# Mutating an antibody against a DUF7674 family protein

Target, a DUF7674 family protein from Chitinophagaceae: MLNQYEVPALIADEFPEIREPLAKLSNNGNITKVVEVFARYTEENVHDHNLHIVEKCMKLADRIYVKGNEIVKNAIENVFIFSFSTMRHLCNRVEWRIIQARIPVTLYSTYIKQVNHSED

Starting antibody Fv (chains numbered sequentially; H: marks heavy, L: light, and target residues have no prefix): VH: EVQLVESGGGLVRPGRSLRLSCTVSGFKRGMPIISWVRQAPGKGLEWISFIRSKKYGATKEYAASVKGRFTISRDDSKNIAYLQMNSLKTEDTAVYYCTRNKTLPGLPNIPTGMDVWGQGTTVTVSS VL: DIQMTQSPSSLSASVGDRVTITCRTSQDNDNLLAWYQQKPGKAPKLLIFDDTILKTGVPSRFSGSGSGTVFTLTISSLQPEDFAAYYCQQNDPTSLTFGQGTRLEIK

The predicted pose of the binder on its target:
């Protein structure tokens, strides 16, 4: 299983432009802040119409989610997947449909559960 | 489980006032976004008003058909939302529902659908 | 206010039929769309929100689609419990306009 200390390097290796902020977080095991940096980066690329990069972010988030321990899985759910509604508002309906079609099923099914139960 | 119960409906003459109440129970976080929706006999649904949660300023919105005559409010200490209906007209005759508006995760101020409905209370405005 | 126009206003169909109800908005404003079912004497029930997302407990034969100003609700194989009125509704941050409704009746 992937632990919270291994995640910063995985993200930084795929997306070197956020390596510096991730390196500042790598030693304290604060997976929530690590995933916040990743979610923010993904949101920026939605806003900037970099849909290829957004797809890469979704694929990496899925790998981290599937292989992660409980702390890592919870961070992906509560931070990265939680931010899908923000991403929806950073683009138009057409762009969102393109992104939505490229979200891995495991992440998207979790998002559907969240939005159905967000008021519970 | 979230539940909503309307009360205060009845028969009134045109030009008079009536206050509807919506009692909200079963929520785990603060009292949610509440809408009022009405349905005239044999007609479709008409949204009237909503009030946002107290955490986000309890801001209010109204349909053009009732703006200036109707006032929505909430009392979170009693878990009640109100619809004050002034200057009632015969075209205000309807079943009035209160509803909870669903929101998106992380965007608690943007309504996305009315997922909990009360049973409705009937308002009849006639001479 | 945004205008919402449903078509058809009424429809007769048989159990097992595929049914499509259309909702047209007066503006392409990128607002979220919801669909409701209402049976006589009952409060409406949310079926679909955020254009395409099924509410928990709604059967998978219901689906929502569309973009721009034209949106559809589809029932892939009509069941006896599906005979009801159907409403679309747009969610602008300042107004929550409903369509006029579509009555779906048994043939």
């Amino acid at each position: 299983m992937l632990n919270q200390y291994e995640v910063p390097a995985l993200i930084a290796d795929e997306f070197p432009e956020i390596r510096e902020p991730l390196a500042k977080l790598s030693n304290n095991g604060n997976i929530t802040k690590v995933v916040e940096v990743f979610a923010r980066y993904t949101e920026e690329n939605v806003h900037d119409h970099n849909l290829h990069i957004v797809e890469k972010c979704m694929k990496l988030a899925d790998r981290i989610y599937v292989k992660g321990n409980e702390i890592v899985k919870n961070a992906i759910e509560n931070v990265f997947i939680f931010s899908f509604s923000t991403m929806r508002h950073l683009c138009n309906r057409v762009e969102w449909r393109i992104i939505q079609a490229r979200i891995p099923v495991t992440l998207y099914s979790t998002y559907i559960k969240q939005v159905n139960h967000s008021e519970d | 489980e979230v539940q909503l119960v309307e009360s205060g409906g009845g028969l009134v003459r045109p030009g008079r006032s009536l206050r509807l109440s919506c009692t909200v129970s079963g929520f785990k976080r603060g009292m949610p976004i509440i809408s009022w929706v009405r349905q005239a006999p044999g007609k479709g649904l008409e949204w009237i008003s909503f009030i946002r949660s107290k955490k986000y300023g309890a801001t209010k919105e109204y349909a053009a058909s009732v703006k200036g005559r109707f006032t929505i409010s909430r009392d979170d200490s009693k878990n009640i939302a109100y619809l004050q209906m002034n200057s009632l007209k015969t075209e205000d005759t309807a079943v009035y529902y209160c509803t909870r508006n669903k929101t998106l995760p992380g965007l608690p101020n943007i309504p996305t659908g009315m997922d909990v409905w009360g049973q409705g209370t009937t308002v009849t405005v006639s001479s | 206010d945004i205008q919402m126009t449903q078509s058809p206003s009424s429809l007769s169909a048989s159990v097992g039929d595929r049914v499509t109800i259309t909702c047209r908005t007066s503006q392409d404003n990128d607002n979220l769309l919801a669909w409701y079912q209402q049976k006589p004497g009952k409060a409406p029930k949310l079926l679909i929100f955020d254009d395409t997302i099924l509410k928990t407990g709604v059967p998978s034969r219901f689906s929502g689609s569309g973009s721009g100003t034209v949106f559809t609700l589809t029932i892939s194989s009509l069941q006896p419990e599906d005979f009801a009125a159907y409403y679309c509704q747009q969610n602008d941050p300042t107004s929550l306009t409903f369509g006029q409704g579509t009555r779906l009746e048994i043939k």

Every structure and outcome here is a computed prediction, untested by experiment.

## 1. H:Leu107 to Asn

H:Leu107, in CDR-H3, rests against Ser85 and His89. What is a mutation to Asn likely to do to binding?

Prediction: Likely very little. Asn only grazes His89, while H:Pro105 gains a backbone hydrogen bond to Ser85 and loses its packing against Gln114. These changes may cancel out. The starting design remains the template, the best so far and the basis for the next mutant.

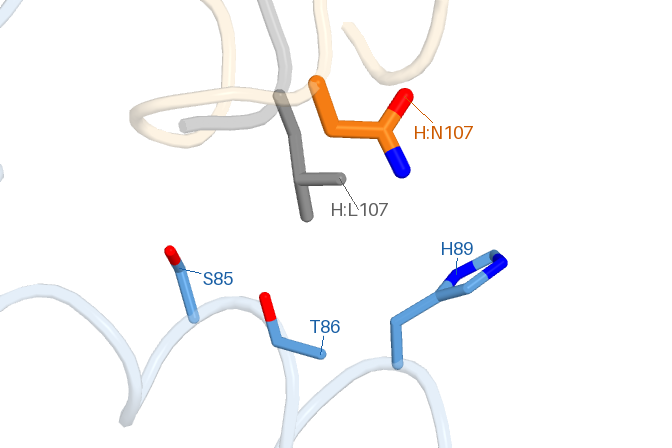
H:Leu107 to Asn, with the old side chain gray, the new one orange, and target residues Ser85, Thr86 and His89 blue. These views use one predicted model apiece and draw its polar contacts as dashes; the text counts only contacts that most of the models share.

## 2. L:Ile53 to Thr

L:Ile53, in CDR-L2, lies against Ile112 and Val115. Is Thr likely to hurt the interaction?

Prediction: Yes, badly. Thr keeps Ile112 but loses Val115, and H:Ile110 leaves His89, although H:Pro105 gains a backbone hydrogen bond to Ser85. A smaller, polar side chain probably covers this hydrophobic patch poorly.

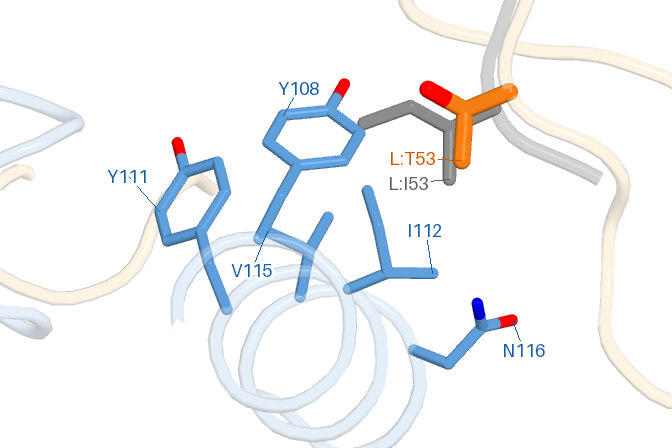
L:Ile53 to Thr, with Tyr108, Ile112 and Val115.

## 3. H:Lys102 to Tyr

H:Lys102, in CDR-H3, hydrogen-bonds to the backbones of Val115 and Asn116 and leans on Asn116. Is it true that Tyr would impair recognition?

Prediction: True, recognition is expected to suffer. Tyr bonds to and packs against Val115 but gives up Asn116, whose backbone bonds to L:Lys55 instead. The rigid ring may be ill suited to reaching several backbone groups at once.

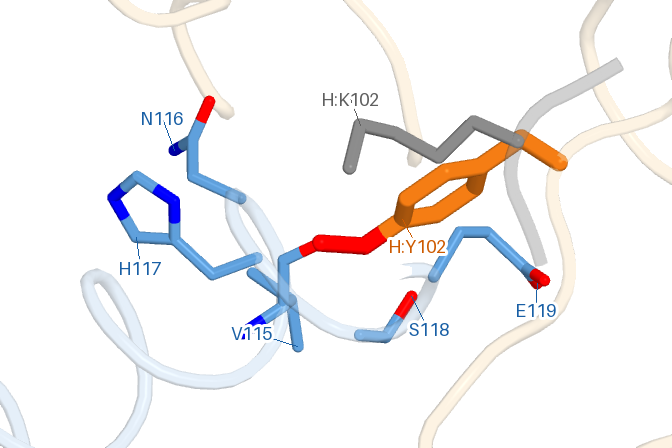
H:Lys102 to Tyr, beside the target stretch from Val115 to Glu119.

## 4. H:Arg100 to Glu

H:Arg100, in CDR-H3, forms a salt bridge with Asp120, packs against Glu119 and bonds to its backbone. With Glu here, would the antibody hold on more firmly?

Prediction: No, less firmly. Glu makes no lasting target contact, and H:Thr103 loses a hydrogen bond to Glu119. The target's acidic tail probably repels the new negative charge.

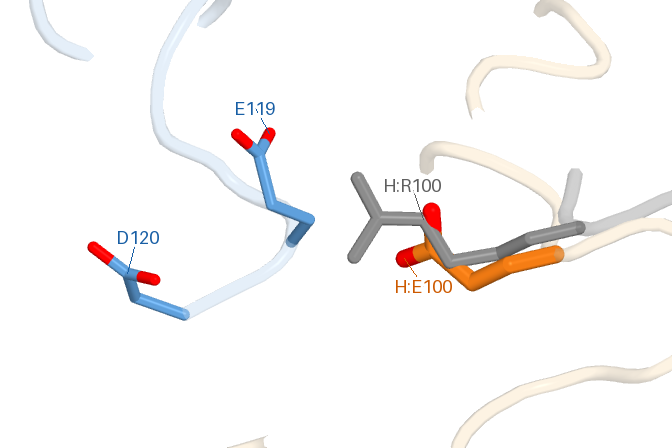
H:Arg100 to Glu, with Glu119 and Asp120.

## 5. L:Phe49 to Ala

The framework residue L:Phe49 presses against Val115 and Asn116. Does Ala improve affinity?

Prediction: No, expected affinity drops sharply. The antibody can no longer be placed reliably on the target, so its new contacts are unknown. Removing the ring plausibly leaves a hollow that a methyl group cannot fill.

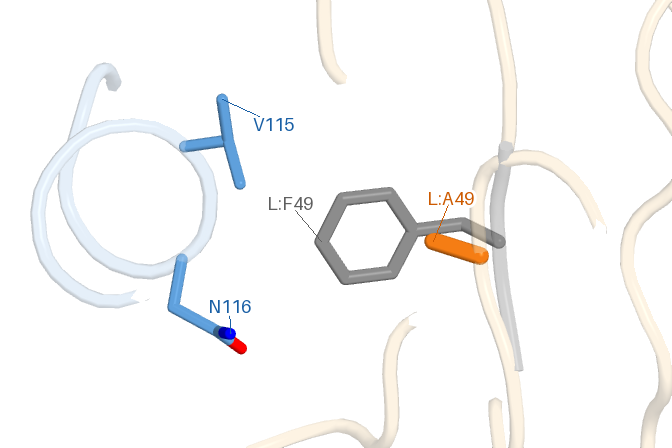
L:Phe49 to Ala, overlaid on the template's pose beside Val115 and Asn116.

## 6. L:Thr52 to Leu

L:Thr52, in CDR-L2, only brushes Gln100. What is Leu likely to do to binding?

Prediction: Probably next to nothing. Leu settles against Arg97, but hydrophobic contact with this flexible, charged side chain seems to add little. The template is unchanged.

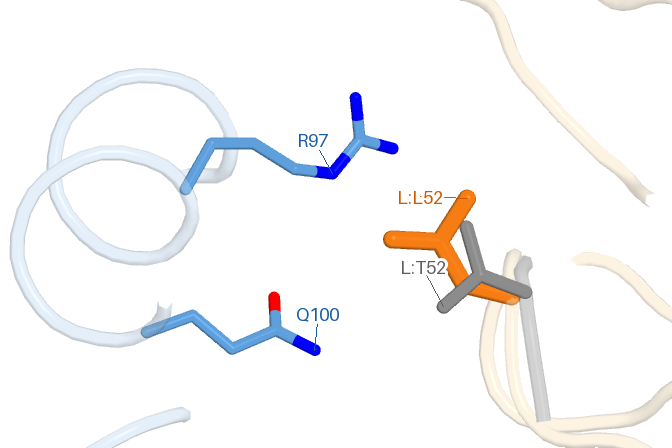
L:Thr52 to Leu, with Arg97 and Gln100.

## 7. H:Leu107 to His

H:Leu107 still sits against Ser85 and His89. Is His likely to hurt the interaction?

Prediction: No, it should help. His packs against Ser85 and Thr86 and hydrogen-bonds to Thr86. Elsewhere, L:Asp51 gains packing against Arg93, and H:Pro105 loses it against Gln114. The ring may succeed by combining bulk with a polar bond, which neither Leu nor Asn achieves here. This mutant becomes the template.

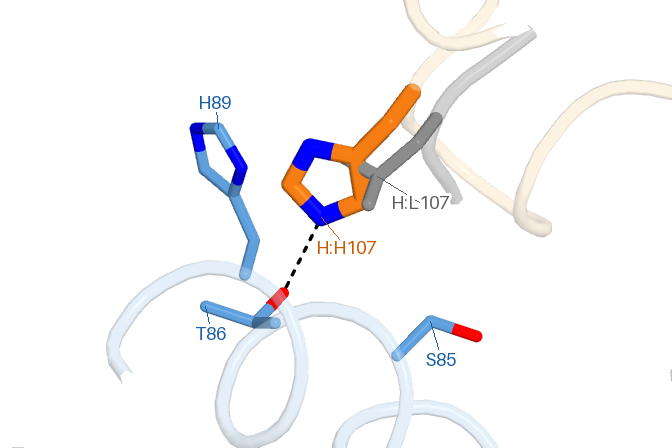
H:Leu107 to His, with Ser85, Thr86 and His89.

## 8. H:Thr103 to Leu, H:Gly106 to Ser, H:Ile110 to Val and L:Thr56 to Pro

In the template's CDR-H3, H:Thr103 grazes Ser118, H:Gly106 grazes Phe82 and H:Ile110 rests on His89. In CDR-L2, L:Thr56 bonds to Asn116 through both backbone and side chain. Is it true that these mutations together would impair recognition?

Prediction: True, and severely. No dependable binding pose emerges. Pro lacks both the backbone NH and the hydroxyl of Thr, making L:Pro56 a suspect, but no single mutation can be blamed.

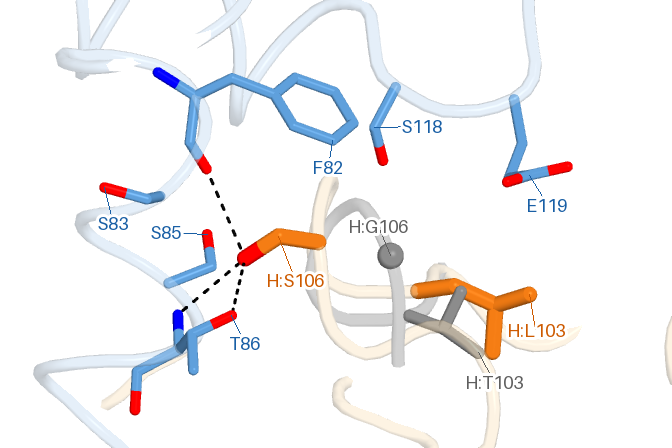
H:Gly106 to Ser and H:Thr103 to Leu, with Phe82, Ser85, Ser118 and Glu119.

## 9. H:Lys102 to Asn

H:Lys102 still bonds to the backbones of Val115 and Asn116. With Asn in its place, would the antibody hold on more firmly?

Prediction: Yes, more firmly. Asn keeps both bonds, adds another to the backbone of Glu119 and packs against that residue. H:Pro105 gains contacts with Ser85 and Gln114, and L:Lys55 with Asn116, while H:Leu104 eases off Ser85. A compact amide that both donates and accepts hydrogen bonds probably matches this backbone better than Lys or Tyr. This mutant becomes the template.

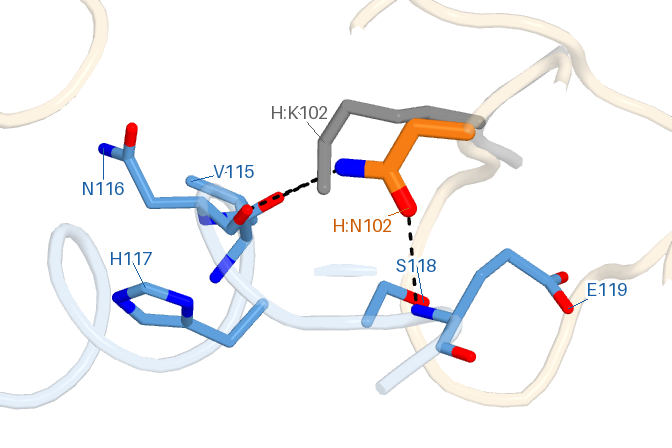
H:Lys102 to Asn, with Val115, Asn116 and Glu119.

## 10. L:Leu32 to Gly

L:Leu32, in CDR-L1, makes only glancing contact with Arg88 and Arg93. Does Gly improve affinity?

Prediction: No, expected affinity falls steeply. Gly skims the same residues, so its own contacts do not explain the result. Elsewhere, H:Asn102 loses its packing against Glu119, L:Asp51 its packing against Arg93, and H:Pro105 its bond to Ser85. In this template, Leu may help support the surrounding loops.

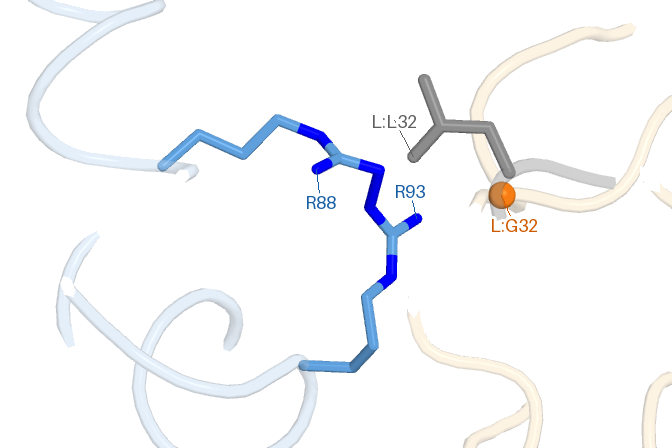
L:Leu32 to Gly, with Arg88 and Arg93.

## 11. H:Ser53 to Lys, H:Leu104 to Phe, L:Asn31 to Tyr and L:Leu32 to Gly

H:Ser53, in CDR-H2, has no stable target contact, and H:Leu104, in CDR-H3, lightly touches Ser85, Arg88, Tyr111 and Ser118. L:Asn31 bonds to Arg93 through its own backbone, and L:Leu32 skims Arg88 and Arg93. What is this combination likely to do to binding?

Prediction: Likely enhance it. H:Lys53 forms a salt bridge with Glu119, and H:Phe104 nestles against Ser85, His89 and Val115. L:Tyr31 and L:Gly32 keep their predecessors' contacts. L:Asp28 gains a salt bridge with Arg93 and L:Asp30 a backbone bond to Arg88, while H:Pro105 lets go of Ser85.

Added charge pairing and aromatic packing may outweigh the cost of Gly, or its new neighbours may remove that cost. The credit cannot be divided, and all four mutations enter the template.

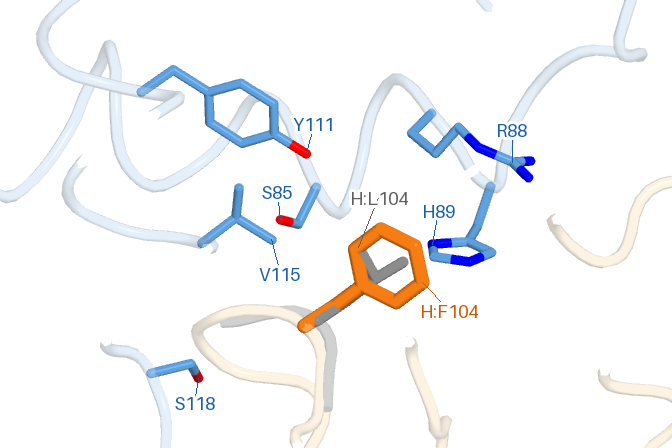
H:Leu104 to Phe, with Ser85, His89 and Val115.

## 12. H:Pro32 to Lys

H:Pro32, in CDR-H1, just reaches Glu119. Is Lys likely to hurt the interaction?

Prediction: Yes, it likely does. Lys packs against Glu119 without forming a salt bridge. H:Lys53 loses its bridge to Glu119, H:Thr103 its packing there, and H:Arg29 its bond to the backbone of Asp120. The newcomer may crowd existing partners, or the loop may need proline's rigidity.

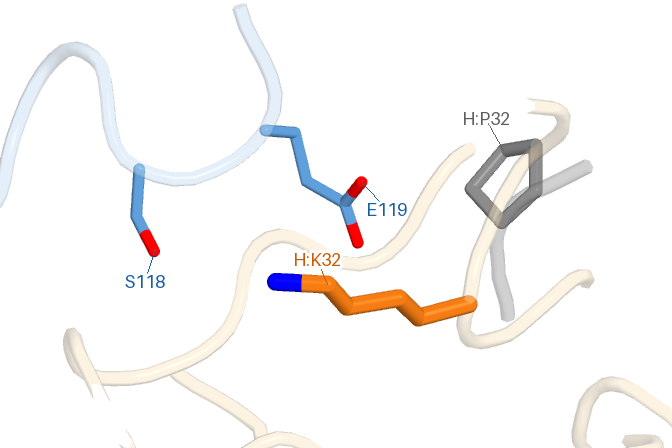
H:Pro32 to Lys, with Ser118 and Glu119.

## 13. H:Arg100 to Lys

H:Arg100 lies against Glu119 and pairs with Asp120. Is it true that Lys would impair recognition?

Prediction: True, modelled recognition weakens. Lys stays against Glu119 but loses the salt bridge. H:Asn102 gains a bond to Ser118, while L:Asp28 loses its bridge to Arg93 and L:Asp50 its packing against Arg88. Positive charge alone seems insufficient, and arginine's reach and forked tip probably matter.

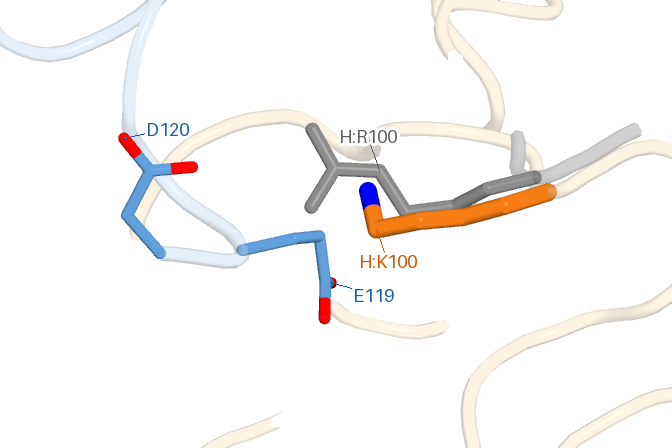
H:Arg100 to Lys, with Glu119 and Asp120.

## 14. H:Ile110 to Lys

H:Ile110 rests on His89. With Lys here, would the antibody hold on more firmly?

Prediction: No, about as firmly as before. Lys also rests on His89, perhaps through its hydrocarbon stem. L:Asp28 loses its bridge to Arg93 and L:Lys55 its bond to Asn116, at little apparent cost. The template stays.

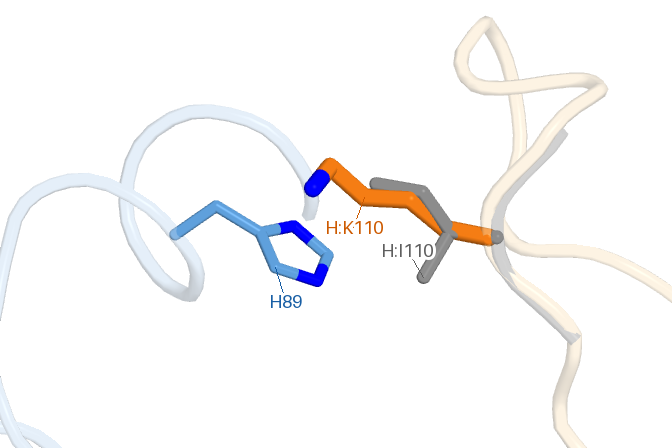
H:Ile110 to Lys, with His89.

## What does this target want from a binder?

The best design is mutant 11, predicted to be far better than the start. It carries H:Ser53 to Lys, H:Lys102 to Asn, H:Leu104 to Phe, H:Leu107 to His, L:Asn31 to Tyr and L:Leu32 to Gly.

Final sequence: VH: EVQLVESGGGLVRPGRSLRLSCTVSGFKRGMPIISWVRQAPGKGLEWISFIRKKKYGATKEYAASVKGRFTISRDDSKNIAYLQMNSLKTEDTAVYYCTRNNTFPGHPNIPTGMDVWGQGTTVTVSS VL: DIQMTQSPSSLSASVGDRVTITCRTSQDNDYGLAWYQQKPGKAPKLLIFDDTILKTGVPSRFSGSGSGTVFTLTISSLQPEDFAAYYCQQNDPTSLTFGQGTRLEIK

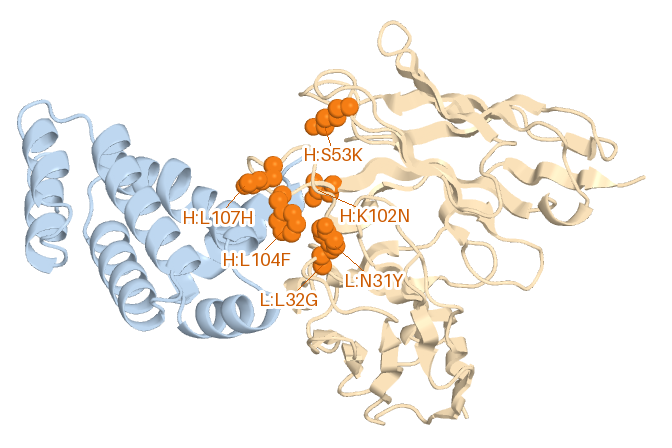
The whole final complex, with the target pale blue, the antibody pale orange and the mutated side chains as orange spheres.

The predictions favor hydrophobic cover around Ile112 and Val115, supplied by L:Phe49 and L:Ile53 and joined by H:Phe104, whose separate contribution is untested. They favor polar side chains that fit their partners: Asn at H:102 for the backbone of Val115, Asn116 and Glu119, and His at H:107 for Thr86.

They also favor well-placed opposite charges. H:Arg100 and H:Lys53 meet Asp120 and Glu119, while L:Asp28, L:Asp50 and L:Asp51 meet the basic patch of Arg88, Arg93 and Arg97. L:52 tolerates Leu and H:110 tolerates Lys.

The predictions argue against shrinking L:Phe49 or L:Ile53, putting Tyr at H:102, replacing H:Arg100 even with Lys, or adding Lys at H:32. Gly at L:32 calls for caution, since it is very costly alone yet acceptable alongside the other mutations of mutant 11.